Interviewer: What is the target, and where is the site?

Designer: It is a polymerase nucleotidyl transferase domain-containing protein from Cyanophyceae, possibly just one domain of it. The modelled site covers a helical stretch and nearby loops. Every structure here, and every judgement that binding rises, falls or holds, is computed rather than measured.

Interviewer: The target sequence is: MLNQPISTVLTQVQQKLKQLYGEQLEKLILYGSQARGTAQPDSDIDILIVLKDVFNYSQESEKISQLIADLCLEYNVLISCAFANSEQLENYDSGFFGNVRKDGLVI

The starting binder, a 116-residue nanobody numbered sequentially rather than by an antibody scheme, is: QLQLVESGGGLVQAGGSLRLSCTASGSISVAGWFRQGPGKEREFVAVISRSGSSAFYVDSVKGRFTISRDNAKNTLYLQMNSLKSEDTAVYYCAAKSDSDDGTRYWGKGTRVTVSS

In silico complex, binder last:
Amino acid sequence: MLNQPISTVLTQVQQKLKQLYGEQLEKLILYGSQARGTAQPDSDIDILIVLKDVFNYSQESEKISQLIADLCLEYNVLISCAFANSEQLENYDSGFFGNVRKDGLVI
Amino acid sequence: QLQLVESGGGLVQAGGSLRLSCTASGSISVAGWFRQGPGKEREFVAVISRSGSSAFYVDSVKGRFTISRDNAKNTLYLQMNSLKSEDTAVYYCAAKSDSDDGTRYWGKGTRVTVSS
């Protein structure tokens, strides 16, 4: 089996999510072990989808689920997605968002 | 060339449980379950990493369904608890072979019917 470089996977994620969300998509942030440079060969790819406005987490999770599952199978890697809006990312004082601000890479 | 065979479907009352199995003819990598309900397009249910250490689920099944795998048996499982009528569908497994160059394979499906 051929391993795909993470950059190829990230490019596909970017293209598909930009097509799906258009102007509602504020940015995409790679976080976790891939962003810190500590990933193992089978490590997940962790993506934070930042939307401009208020959103319903369950609705957005459902909206992307088929797209992400298809990419997981195509590239033989688990892609885990989370959602936030710009206010949460910038202002929420949580361990999760603190780590994303510290280690995350805008892609 | 990889063959995937689902089993474990059937008729079950709402609130009940079923366990689906998908046996592969060879070693598989990232794998998942999908379903197609009456008059609907096929939708994602769950996906699991090669090692089985990580999984992702569609929101409507979180807390009720558990995907797992036994790599020694080349088998993928879906434990379905607290079944609802909306879970009625044909369930398909999908996987990529460890030995093929990324070809995705699908099973023939197994029918789950949840009666009220």

Should V30→Y, in the binder's first loop, CDR1, be considered a gain-of-binding variant?

Designer: No, it is predicted to lose binding. Neither the start nor this candidate settles reliably on the target, so contacts cannot explain the cost of the larger, aromatic side chain. The start remains the working design.

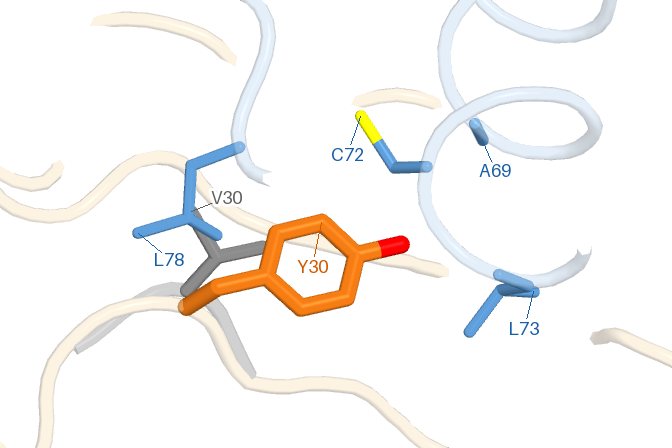
V30→Y, with the old binder laid onto the new pose, shows the old side chain in gray, the new in orange, and target A69, C72, L73 and L78 in blue. These views use one predicted model apiece and draw its polar contacts as dashes; the text follows the consensus of the predictions, so the two can differ.

Interviewer: What is your verdict on K96→Y, at the base of the binder's CDR3: a help, a hindrance, or neither?

Designer: A predicted hindrance. A flexible, positive side chain becomes a neutral ring, and the binder's placement stays uncertain.

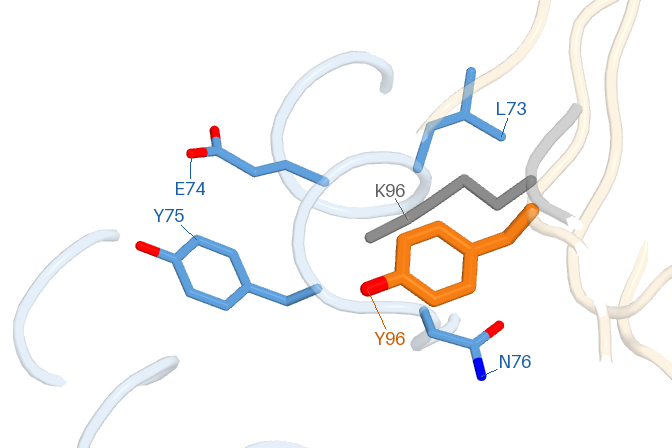
K96→Y is shown with target L73, E74, Y75 and N76.

Interviewer: Is V30→W likely to make the binder stickier?

Designer: No, it is expected to be less sticky. There is still no dependable pose, though the tyrosine and tryptophan results together suggest that bulky rings suit this position poorly.

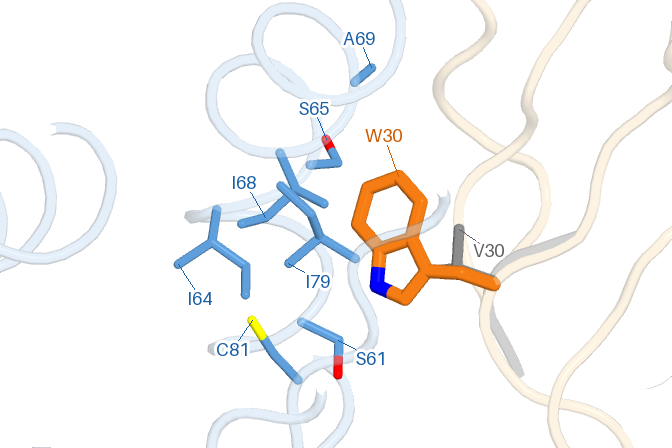
V30→W, with the old binder laid onto the new pose, appears beside target residues including I64, S65, I68 and I79.

Interviewer: Is the K96→E candidate a poorer binder than the working design?

Designer: Yes, it is computed to be poorer. The replacement reverses the charge, which may be unwelcome at a site with several acidic residues, but no trustworthy pose supports that inference.

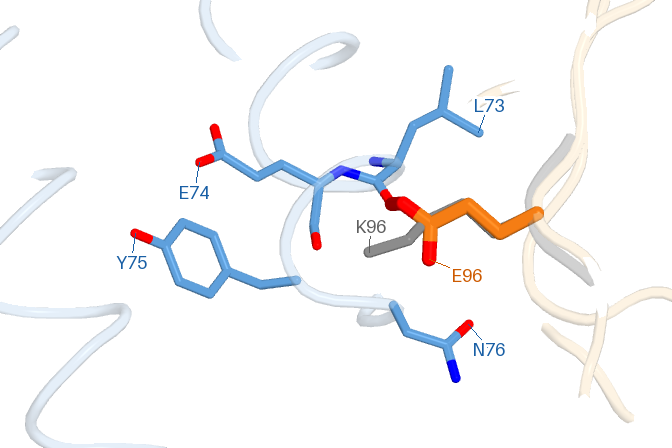
K96→E is shown with target L73, E74, Y75 and N76.

Interviewer: Does S49→T, in the binder's CDR2, count as a gain of binding?

Designer: No, it is a predicted loss. Threonine keeps the hydroxyl and adds a methyl group. With the docking unresolved before and after, the reason is unclear.

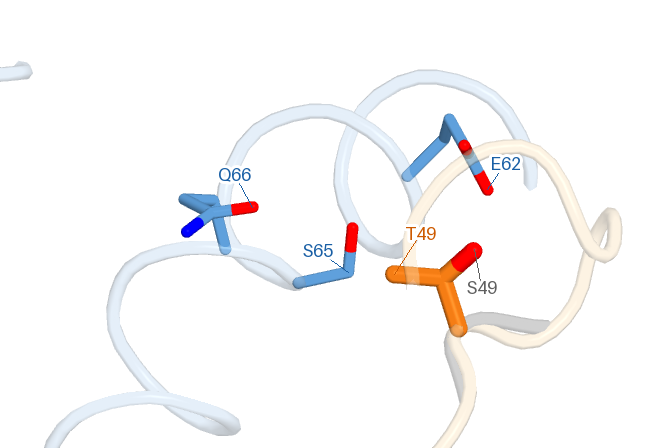
S49→T, with the old binder laid onto the new pose, appears beside target E62, S65 and Q66.

Interviewer: Is K96→R a help, a hindrance, or neither?

Designer: A predicted help, and it enters the working design. The binder now takes a well-defined position, with its R96 hydrogen-bonding to the backbone of target L73 and E74 and resting against L73 and N76. Arginine keeps lysine's charge but offers a broad, flat array of hydrogen-bond donors. That probably suits the carbonyls exposed at the end of the target helix better than lysine, tyrosine or glutamate does.

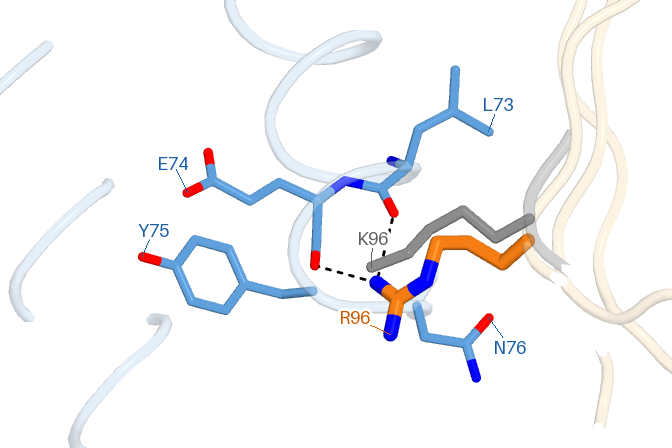
K96→R is shown with target L73, E74, Y75 and N76.

Interviewer: Would A94→F, just before CDR3, make the binder stickier?

Designer: No, it is modelled as far less sticky. The binder's A94 only grazes target L73, and with phenylalanine the pose becomes unreliable. A light contact need not mean spare room, and the ring may simply not fit.

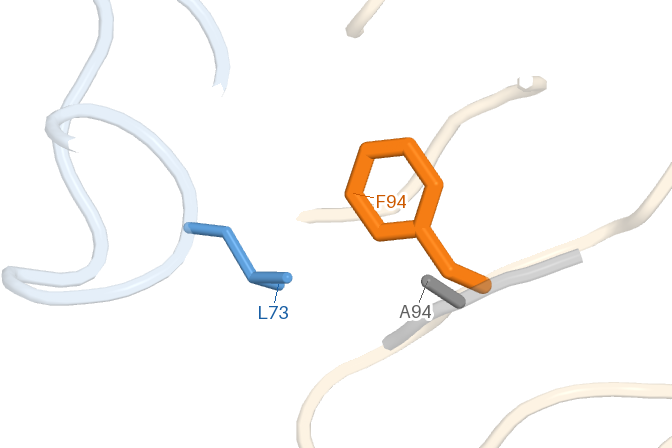
A94→F is shown with target L73.

Interviewer: Does D100→P, within CDR3, give a poorer binder than the working design?

Designer: Yes, poorer in the prediction. The binder's D100 just brushes target L2, and the proline candidate has no settled placement. Proline may restrict the loop unfavorably here, since so faint a contact explains little.

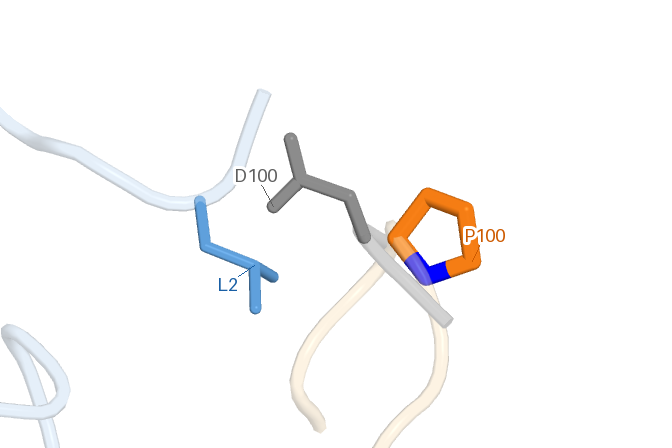
D100→P is shown with target L2.

Interviewer: Should S54→N, in CDR2, be considered a gain-of-binding variant?

Designer: No, it loses predicted binding. The binder's S54 hydrogen-bonds to target D44, whereas asparagine gives that up and lies against target L78. Binder V30 also loses its contact with L78. The short hydroxyl seems better placed to meet the carboxylate than the longer amide.

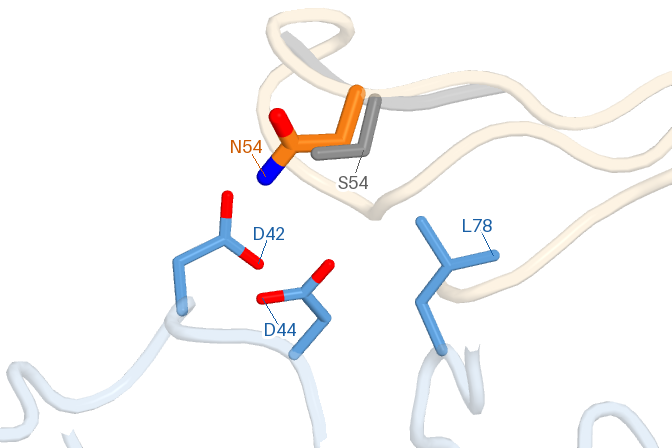
S54→N is shown with target D42, D44 and L78.

Interviewer: How do you judge R50→Y, also in CDR2: help, hindrance, or neither?

Designer: A hindrance, as computed. The binder's R50 has no consistent partner on the target, yet tyrosine leaves the docking in doubt. Direct contacts do not account for this.

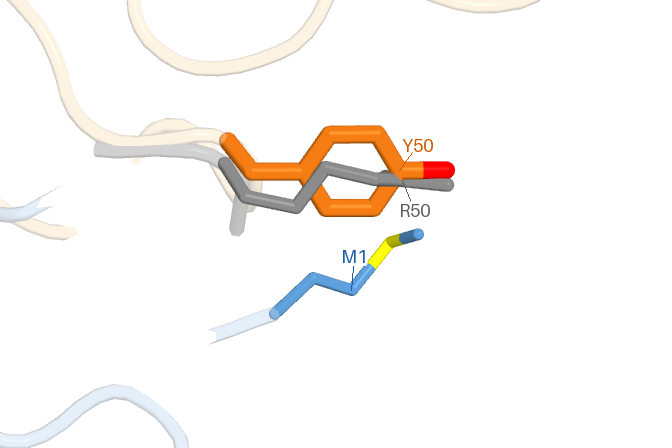
R50→Y is shown with target M1.

Interviewer: Is R50→V likely to make the binder stickier?

Designer: No, it is predicted to be much less sticky, again without a clear pose. Both replacements remove a positive charge, so arginine may provide longer-range attraction to the acidic site, or it may support the loop's shape.

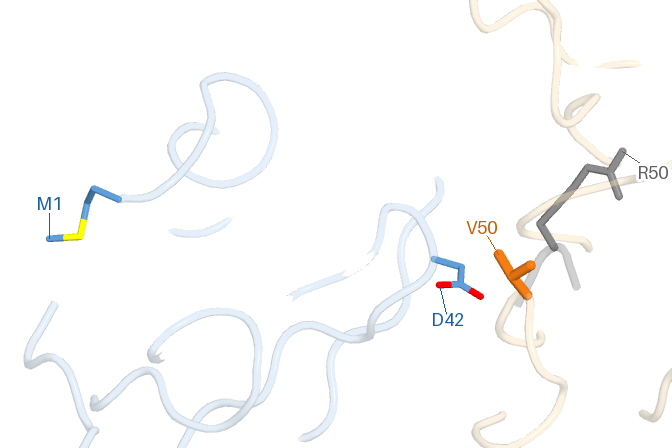
R50→V is shown with target M1 and D42.

Interviewer: Is the D100→I candidate poorer than the working design?

Designer: Yes, a far poorer binder in the model. Aspartate's glancing contact with target L2 gives way to an uncertain placement. Taken with the proline result, this suggests that the binder's CDR3 prefers a polar, turn-friendly residue here.

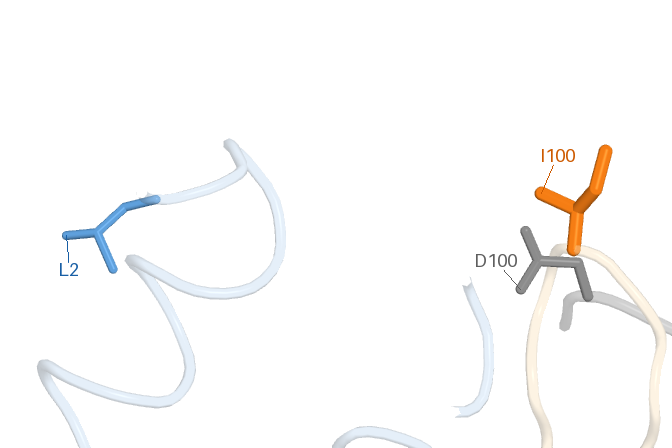
D100→I is shown with target L2.

Interviewer: Does V30→S gain binding?

Designer: No, the predicted loss is large. In the working design, V30 nestles against target L73, N76, V77 and L78, and its backbone hydrogen-bonds to N76. With serine, no convincing pose remains. Serine is probably too small and polar for this largely hydrophobic patch, while the rings tried on the starting design may be too bulky.

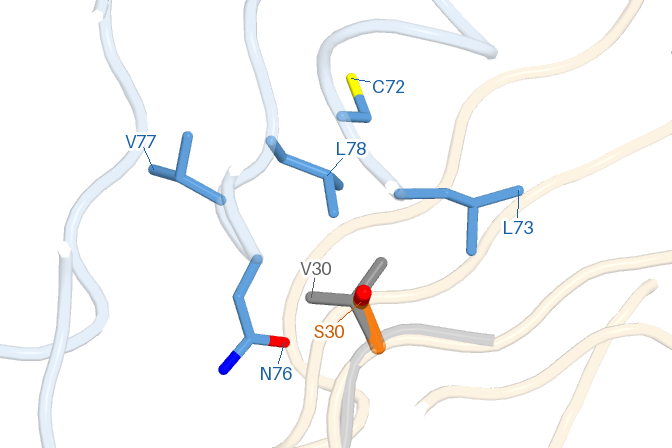
V30→S, with the variant laid onto the earlier design's pose, appears beside target C72, L73, N76, V77 and L78.

Interviewer: What is your verdict on S29→D, next door in CDR1?

Designer: A major hindrance to predicted binding. The binder's S29 hydrogen-bonds to target N76, and aspartate unsettles the whole pose. Its added charge or size may be hard to accommodate against that loop.

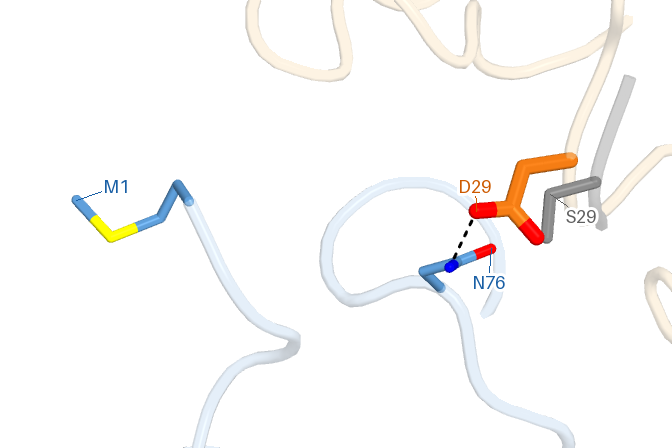
S29→D is shown with target M1 and N76.

Interviewer: Is G102→P, in CDR3, likely to make the binder stickier?

Designer: Yes, it is expected to be stickier, and it joins R96 in the working design. Neither glycine nor proline makes lasting contact with the target, although binder D59 now rests against target S58. Proline may stiffen the loop in a useful shape, but the contacts do not establish that.

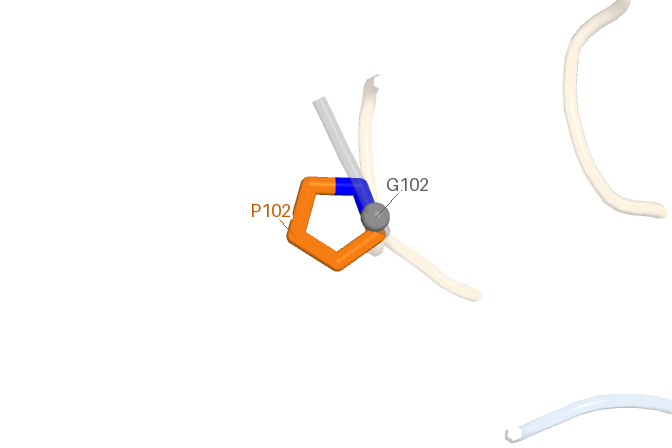
G102→P is shown with no target residue close enough to draw.

Interviewer: Does R96→S give a poorer binder than this working design?

Designer: Yes, far poorer by prediction. Serine hydrogen-bonds to target N76, but gives up arginine's bonds to the L73 and E74 backbone and its packing against L73 and N76. Binder V30 also loses its backbone bond to N76. Serine appears too short to take over arginine's hold on the helix end.

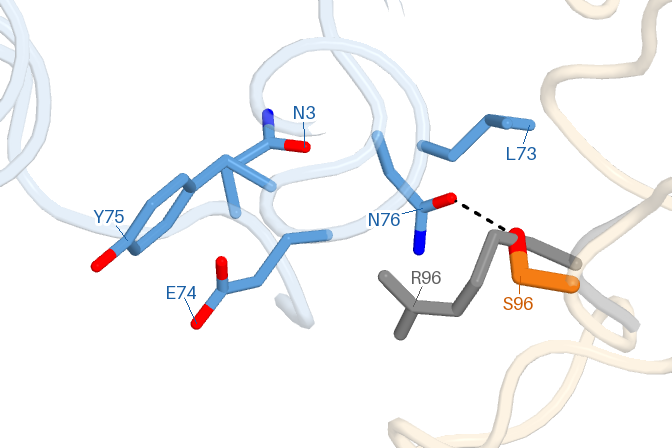
R96→S is shown with target N3, L73, E74, Y75 and N76.

Interviewer: Should R104→T, near the end of CDR3, be considered a gain-of-binding variant?

Designer: Yes, it gains predicted binding and is carried forward. The binder's R104 forms a salt bridge with target D70, hydrogen-bonds to its backbone, and lies against D70 and L73. Threonine keeps only the L73 contact, so the contacts alone do not explain the gain. Perhaps a compact side chain covers the leucine without the cost of immobilizing and desolvating a long, charged one.

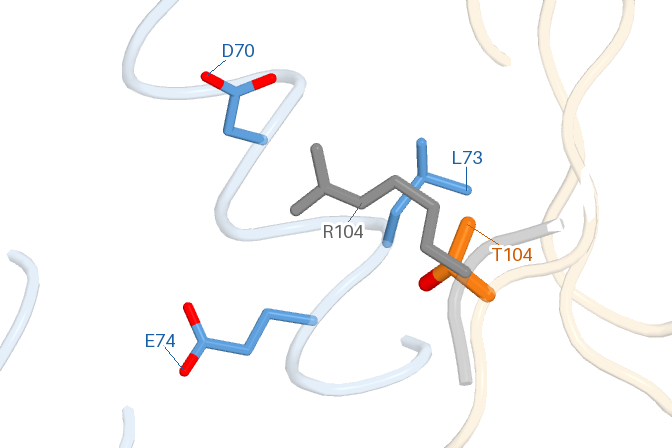
R104→T is shown with target D70, L73 and E74.

Interviewer: Is S29→G a help, a hindrance, or neither?

Designer: Neither, really: predicted binding is about the same, so serine stays. The hydrogen bond to target N76 fades to a light touch, while binder F56 gains contact with target I68 and C72. These changes may offset each other. Since the bond seems dispensable, aspartate's earlier cost more likely comes from what it adds.

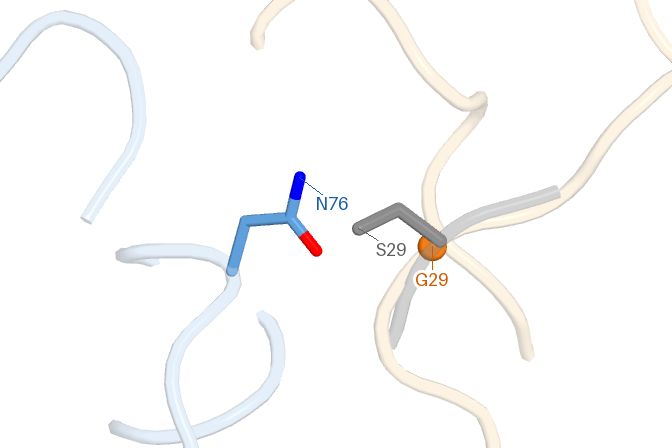
S29→G is shown with target N76.

Interviewer: Would I48→T, at the start of CDR2, make the binder stickier?

Designer: No, modelled binding is essentially unchanged, and isoleucine stays. Either side chain only skims target L78, which may be why the change in polarity matters little.

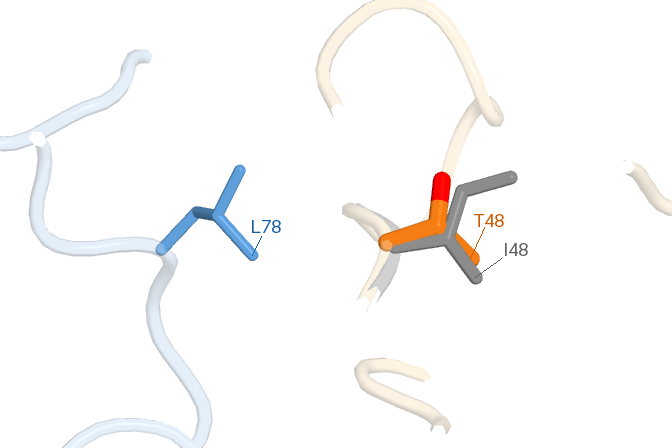
I48→T is shown with target L78.

Interviewer: Which design comes out best overall?

Designer: The one carrying K96→R + G102→P + R104→T. Its predicted binding is far better than the start's, and its interface is modelled with confidence.

Its sequence is: QLQLVESGGGLVQAGGSLRLSCTASGSISVAGWFRQGPGKEREFVAVISRSGSSAFYVDSVKGRFTISRDNAKNTLYLQMNSLKSEDTAVYYCAARSDSDDPTTYWGKGTRVTVSS

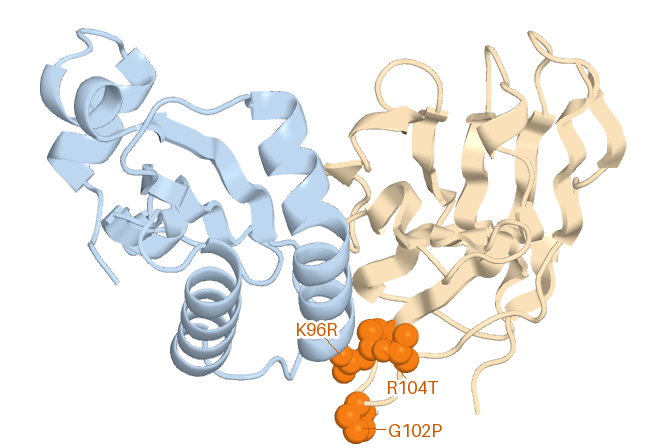
The whole final complex shows the target in pale blue and the binder in pale orange, with K96→R + G102→P + R104→T as orange spheres.

Interviewer: What does this target want from a binder?

Designer: The predictions favor a hold on target L73 and the loop after its helix. On the binder, that means arginine at 96 to reach the backbone of L73 and E74, a compact hydrophobic valine at 30 against N76 and V77, and threonine rather than arginine at 104 against L73. They also favor a small, uncharged residue at 29, serine at 54 to meet target D44, and proline at 102, away from direct contact.

Other binder residues complete the modelled interface. F34 covers target A69 and L73, F44 lies along S65, Q66 and A69, and V47 and S49 meet L78. Binder S51 hydrogen-bonds to target D42, and the backbone of binder D59 to target E62. Of these positions, only 49 is varied here, and serine fares better than threonine.

The predictions argue against aromatic bulk at binder positions 30, 94 and 96, serine at 30 or 96, and negative charge at 29 or 96. They also favor keeping R50 and D100, whose replacements cost predicted binding even though these residues hardly meet the target.